Substitutions in a nanobody modelled against a Prauserella repeat protein

The nanobody covered a largely helical surface of a putative repeat protein (TIGR04042 family) from Prauserella, where aliphatic side chains lay among charged ones. Every structure and binding effect described here was computed, and none was measured.

Target sequence: MPEVYFHVRWPDGVSRRFYSPSTVIEEHLRTGGRYRIGDFLERTRAALVVASERVAAVHGFPCGRAAATVVALDDLATDLPADAAVLVERFDR

Starting nanobody: QVQLVESGGGLVQAGGSLRLSCAASGSISITSIRGWYRQAPGKQRELVAAIYFLDVTKYADSVKGRFTLSRDNAKNTVYLQMNSLKPEDTAVYYCNVNRHSGYWGQGTQVTVSS

Predicted structure:
Amino acid sequence: MPEVYFHVRWPDGVSRRFYSPSTVIEEHLRTGGRYRIGDFLERTRAALVVASERVAAVHGFPCGRAAATVVALDDLATDLPADAAVLVERFDR
Amino acid sequence: QVQLVESGGGLVQAGGSLRLSCAASGSISITSIRGWYRQAPGKQRELVAAIYFLDVTKYADSVKGRFTLSRDNAKNTVYLQMNSLKPEDTAVYYCNVNRHSGYWGQGTQVTVSS
Repeated sequence: MPEVYFHVRWPDGVSRRFYSPSTVIEEHLRTGGRYRIGDFLERTRAALVVASERVAAVHGFPCGRAAATVVALDDLATDLPADAAVLVERFDR
Repeated sequence: QVQLVESGGGLVQAGGSLRLSCAASGSISITSIRGWYRQAPGKQRELVAAIYFLDVTKYADSVKGRFTLSRDNAKNTVYLQMNSLKPEDTAVYYCNVNRHSGYWGQGTQVTVSS
């Protein structure tokens, strides 16, 4: 499964690049999509668990980088209010 | 359908220990993160400890070395062992799957007297 990176603009205006071990994330997020932070975290967690499971099916061990992405997203969201939103800008390889 | 139930709070003297439980009833998504959060009067709710998929754990700096997460998959329960308790640990403790949830239960009160 090809790796992909997704670019997300945070409410502070800063764009950040996040890792996914597979293109499954593109099934959960859309380019130009704006998501409330809770919905965004839920979508990304679901996608990254699936992506890690697919890596394990192919390589015999799950992708720890996928878990690191979930932790990083959770950390960056720590001080955001429940109604904050993020913008998915693009995907690249 | 799915509920997370906190228990194990109480009154304890400084230096004492408590173990909090977060039991899930019903189906819980494998994407769920089980996090313990606390809120003291007049303060914002803060993350205390969380367990992510692949058993990655995170602790607030103020509790590292004193608090320990563990999981009992057979009981679908996450435990927070709190040792060397300080008056500053006094708060309502909540278990949730998302720090940005619009839904928070009643929590369990922990009170540490000096």

Numbering runs sequentially along each chain, not by an antibody scheme. Each step modified the template, meaning the best design up to that point.

Step 1. T31S removed a methyl group from the binder's Thr31 in CDR1, which rested against target Val49. Predicted binding was worse than the template's. Serine lost the Val49 contact, although a backbone hydrogen bond to target Arg45 appeared and binder Phe53 reached target Leu48. These gains perhaps failed to repay the lost packing.

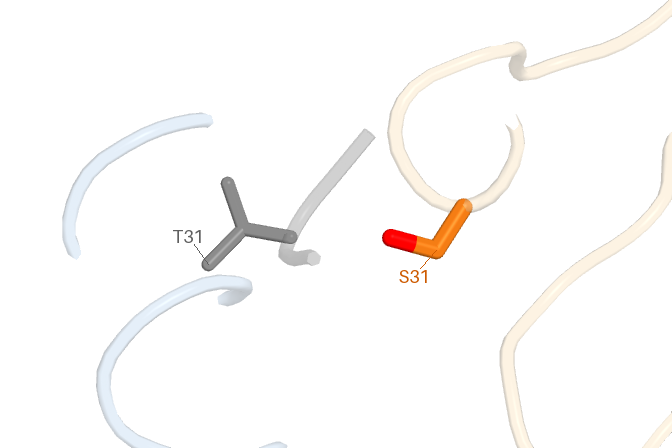
T31S, with the earlier binder overlaid on the new pose and no target residue near enough to draw; close-ups show old side chains gray, new ones orange and target residues blue. Throughout, dashed lines are the polar contacts of just the one model drawn; the text follows the consensus of the predictions, so the two can differ.

Step 2. I30M and F53I were made together. Ile30 in CDR1 had no steady partner, while Phe53 in CDR2 lay against target Val49, Ala66, Ala67 and Val70. The computed result was a loss. Met30 found no lasting contact either, and Ile53 touched target Arg45, Val49 and Val70, leaving the alanines to binder Leu54, which let go of target Pro62. Poorer filling of this hydrophobic patch was plausible, but the pair could not assign blame.

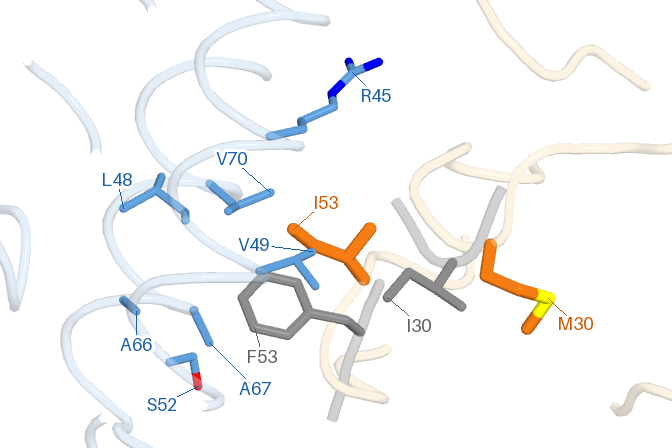
I30M with F53I, shown with target Arg45, Val49, Ala66, Ala67 and Val70.

Step 3. Y52M replaced Tyr52 in CDR2, which packed against target Val70, Val71 and Asp74 and hydrogen-bonded to that aspartate. Modelled with the target, the variant seemed a much weaker binder. No reliable pose emerged, though flexible methionine would offer neither a flat ring for the valines nor a hydroxyl for the carboxylate.

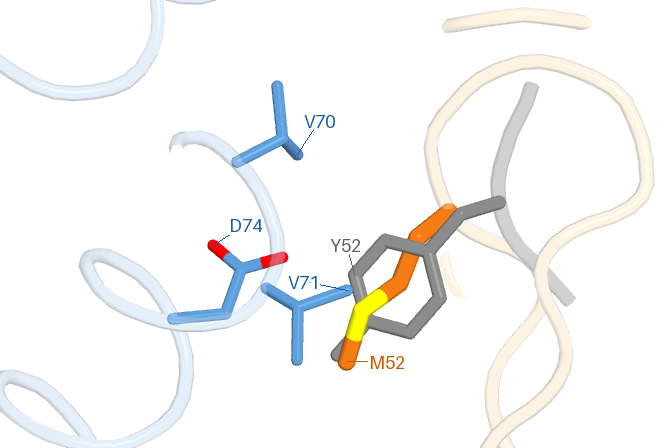
Y52M, with target Val70, Val71 and Asp74.

Step 4. Y52L put a branched aliphatic side chain in place of the same tyrosine, beside the target's valines and Asp74. It appeared detrimental to predicted binding, though less so than methionine. The pose was again uncertain, and hydrophobicity alone seemed insufficient here.

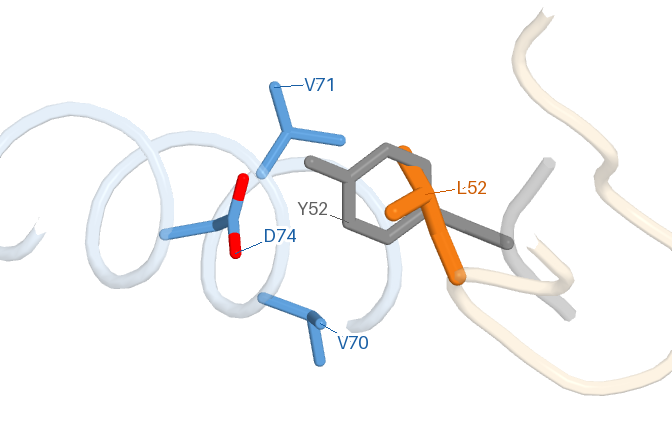
Y52L, with target Val70, Val71 and Asp74.

Step 5. K58P took out Lys58 in CDR2 and its salt bridge with target Asp75. Predicted binding was greatly diminished, and the nanobody could not be placed with confidence. Proline both removes the charge and constrains the backbone, so either could have been responsible.

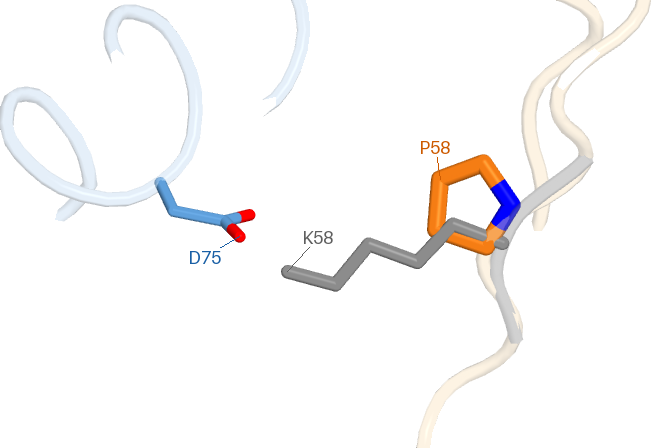
K58P, laid onto the earlier design's pose, with target Asp75.

Step 6. H100F altered His100 in CDR3, which touched target Ile37 and Ala77 and hydrogen-bonded to the backbone of Ala77 and Leu80. Swapped into the template, it boosted predicted binding and was carried forward. Phenylalanine gave up those hydrogen bonds but nestled among target Ile37, Gly38, Leu41, Ala77, Leu80, Pro81 and Ala82, while binder Arg99 took over bonding to the Ala77 backbone. This greasy site probably suited a nonpolar ring better.

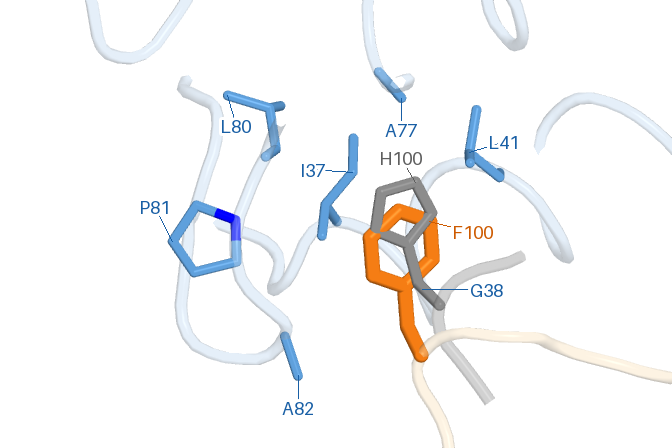
H100F, with target Ile37, Gly38, Leu41, Ala77, Leu80, Pro81 and Ala82.

Step 7. F53I was now made alone, replacing a ring that spanned target Val49, Ser52, Ala66, Ala67 and Val70. Computed binding was far worse than the template's. Isoleucine kept the valines and touched target Arg45, but lost the serine and both alanines. Those small residues presumably left room that a broad ring filled better.

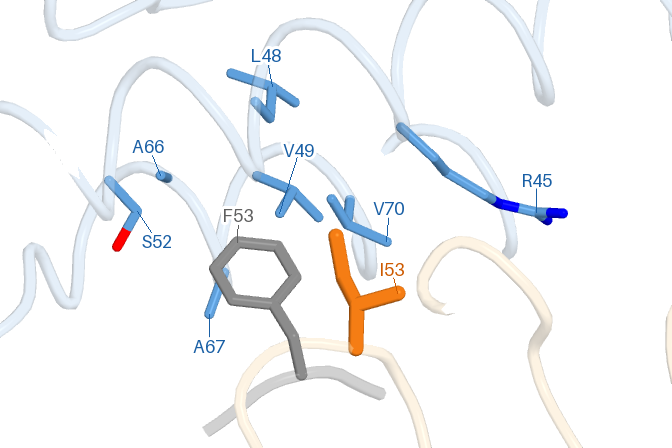
F53I, with target Arg45, Val49, Ser52, Ala66, Ala67 and Val70.

Step 8. T31S was combined with N98D in CDR3. In this template Thr31 only grazed target Arg45, and Asn98 brushed target Gly38 and Glu42. The prediction was a gain, and both substitutions were kept. Ser31 lay against target Val49, and Asp98 packed and formed a salt bridge with Arg45. Charge pairing was an attractive explanation, since T31S alone had lost on the earlier template, but N98D was never isolated.

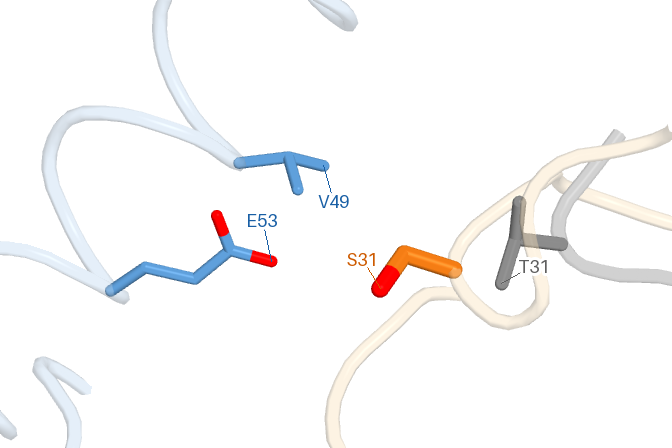
T31S from this pair, with the earlier binder overlaid on the new pose, beside target Val49 and Glu53.

Step 9. Y52V shortened the side chain that covered target Val70 and Val71 and bonded to Asp74. In the model, the variant seemed a far weaker binder. Valine touched the same residues without the hydrogen bond, while binder Ser31, Ile33 and Leu54 lost their hold on target Val49, Arg45 and Pro62, respectively. Binder Arg34 also came near the like charge of Arg45, suggesting that the tyrosine had helped seat the surrounding loops.

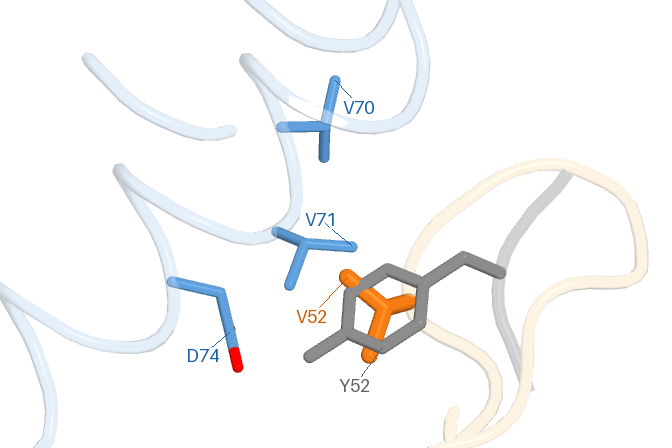
Y52V, with target Val70, Val71 and Asp74.

Step 10. Y52V was paired with K58R, replacing the binder's partners for target Asp74 and Asp75. The pair appeared highly detrimental to computed binding. Arg58 preserved the Asp75 salt bridge, but Val52 reached only the target's valines, the pose shifted, and binder Arg34 pressed against target Arg45. Since Y52V alone had already fared badly, this said little about arginine at 58.

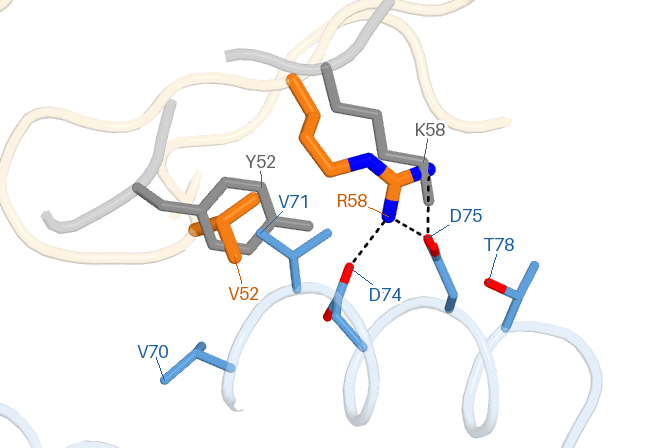
Y52V with K58R, shown with target Val70, Val71, Asp74, Asp75 and Thr78.

Step 11. Y52R put a positive charge where tyrosine had met the target's valines and Asp74. Predicted binding was sharply reduced. Arginine formed salt bridges with target Asp74 and Asp75 and still touched Val71, but lost Val70. The neighbouring contacts lost with valine went again, and binder Arg34 approached target Arg45. Charge pairing apparently could not replace the tyrosine's fit.

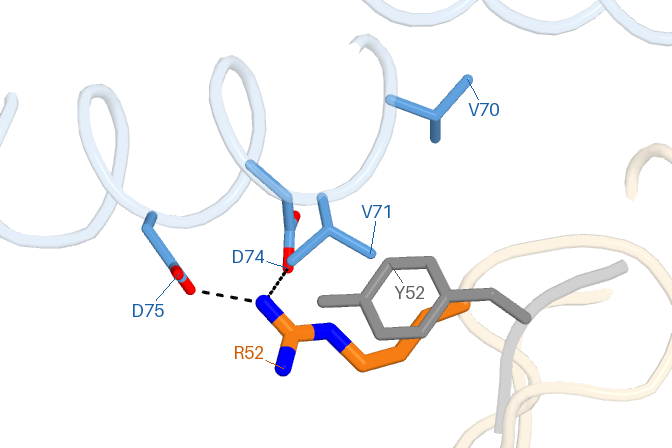
Y52R, with target Val70, Val71, Asp74 and Asp75.

Step 12. R99F replaced Arg99 in CDR3, then hydrogen-bonded to the backbone of target Ala77, Thr78 and Leu80. Introduced into the template, it severely impaired predicted binding and left no trustworthy pose. Carbonyls exposed where a helix ends welcome hydrogen-bond donors, which a phenyl ring could not have supplied.

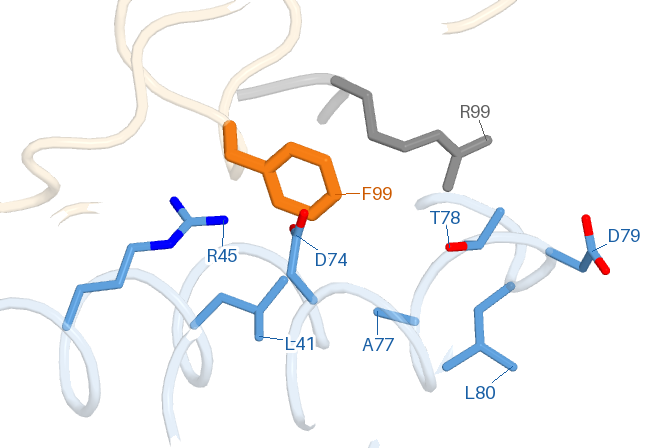
R99F, laid onto the earlier design's pose, with target residues including Asp74, Ala77, Thr78 and Leu80.

Step 13. F100Y added a hydroxyl to the ring lodged among target Ile37, Gly38, Leu41, Ala77 and Ala82. Modelled binding fell below the template's. Tyrosine kept that packing and hydrogen-bonded to the Ala77 backbone, but binder Arg99 left the backbone of Ala77, Thr78 and Leu80 for target Asp74. Like histidine, this more polar ring may have competed with the arginine.

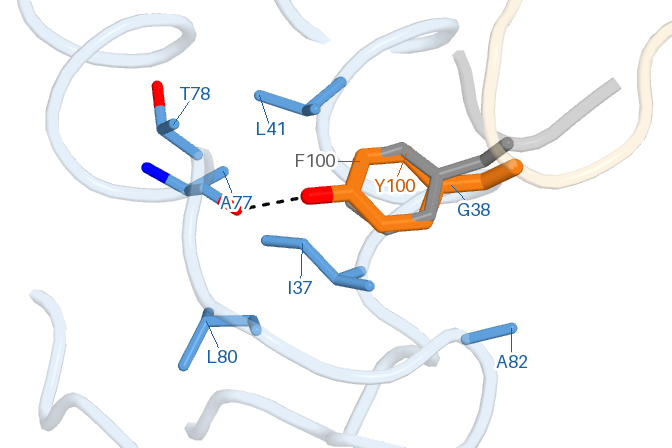
F100Y, with target Ile37, Gly38, Leu41, Ala77, Thr78, Leu80 and Ala82.

Step 14. I30S made Ile30 in CDR1, still without a steady target contact, small and polar. The computed outcome was a gain, and the variant became the template. Ser30 merely grazed target Val49, so its own contacts did not explain the result. The effect may have been indirect: binder Ser31 gained a backbone hydrogen bond to target Arg45, Ile33 reached target Asp74, and Arg99 exchanged the target's Leu80 backbone for that of Asp74.

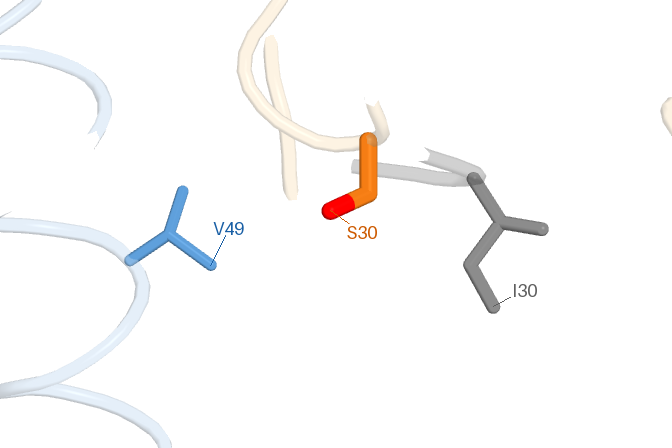
I30S, with target Val49.

Step 15. R99M removed the guanidinium group of Arg99, which now paired with target Asp74, packed against Thr78 and bonded to the backbone of Asp74, Ala77 and Thr78. The variant seemed a much weaker binder in the model, with no dependable placement. Methionine is also long and flexible, so, as with phenylalanine, the missing charge and donors were the likely cause.

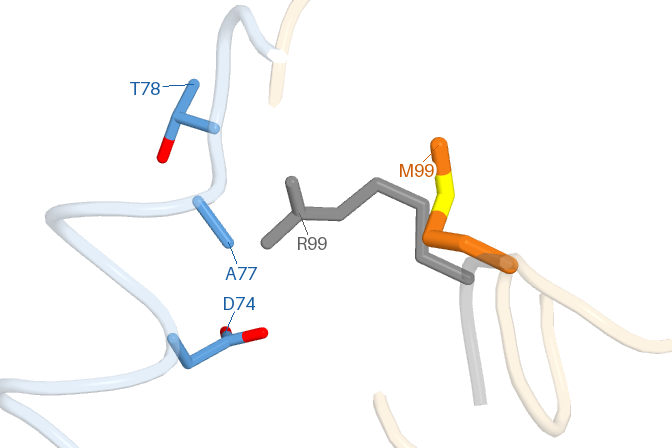
R99M, laid onto the earlier design's pose, with target Asp74, Ala77 and Thr78.

Step 16. Y52W enlarged the ring that lay on target Val70 and Val71 and bonded to Asp74. It appeared very damaging to predicted binding. Tryptophan retained those interactions, and binder Ser101 gained a hydrogen bond to target Glu42, but binder Ile33, Phe53 and Asp98 lost packing against target Asp74, Ser52 and Arg45, respectively. The contacts explained so large a loss only partly; the bulkier ring may have unsettled its neighbours.

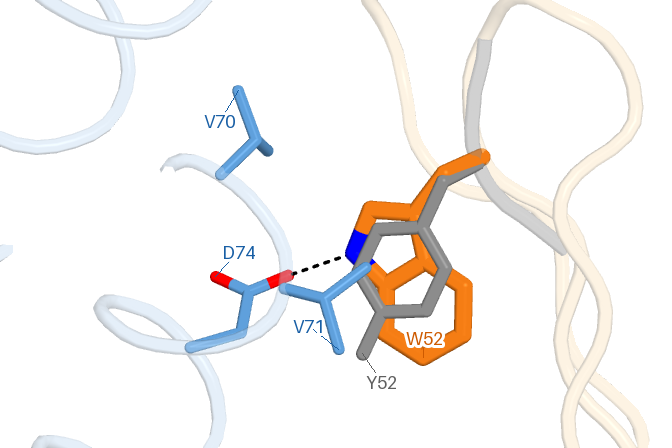
Y52W, with target Val70, Val71 and Asp74.

The best design was that of step 14, carrying I30S, T31S, N98D and H100F. It ranked far above the start in predicted binding, and its interface was modelled with confidence.

Final nanobody: QVQLVESGGGLVQAGGSLRLSCAASGSISSSSIRGWYRQAPGKQRELVAAIYFLDVTKYADSVKGRFTLSRDNAKNTVYLQMNSLKPEDTAVYYCNVDRFSGYWGQGTQVTVSS

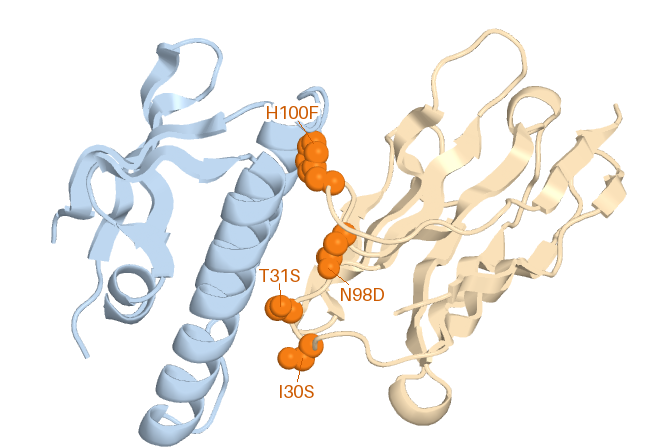
The final complex, with the target pale blue, the binder pale orange and the side chains that differ from the start as orange spheres.

The predictions favored three aromatic anchors on the binder: Tyr52 over target Val70 and Val71, bonded to Asp74; Phe53 on the patch from target Val49 to Val70; and Phe100 in the nonpolar site around target Ile37 and Leu41. Around these, they favored Arg99 for target Asp74 and the nearby backbone, and Lys58 opposite target Asp75. A small polar residue was preferred at binder position 30, while Asp98, facing target Arg45, and Ser31 were supported only as a pair. They argued against every replacement tried for Tyr52, isoleucine at 53, proline at 58, nonpolar side chains at 99 and more polar rings at 100.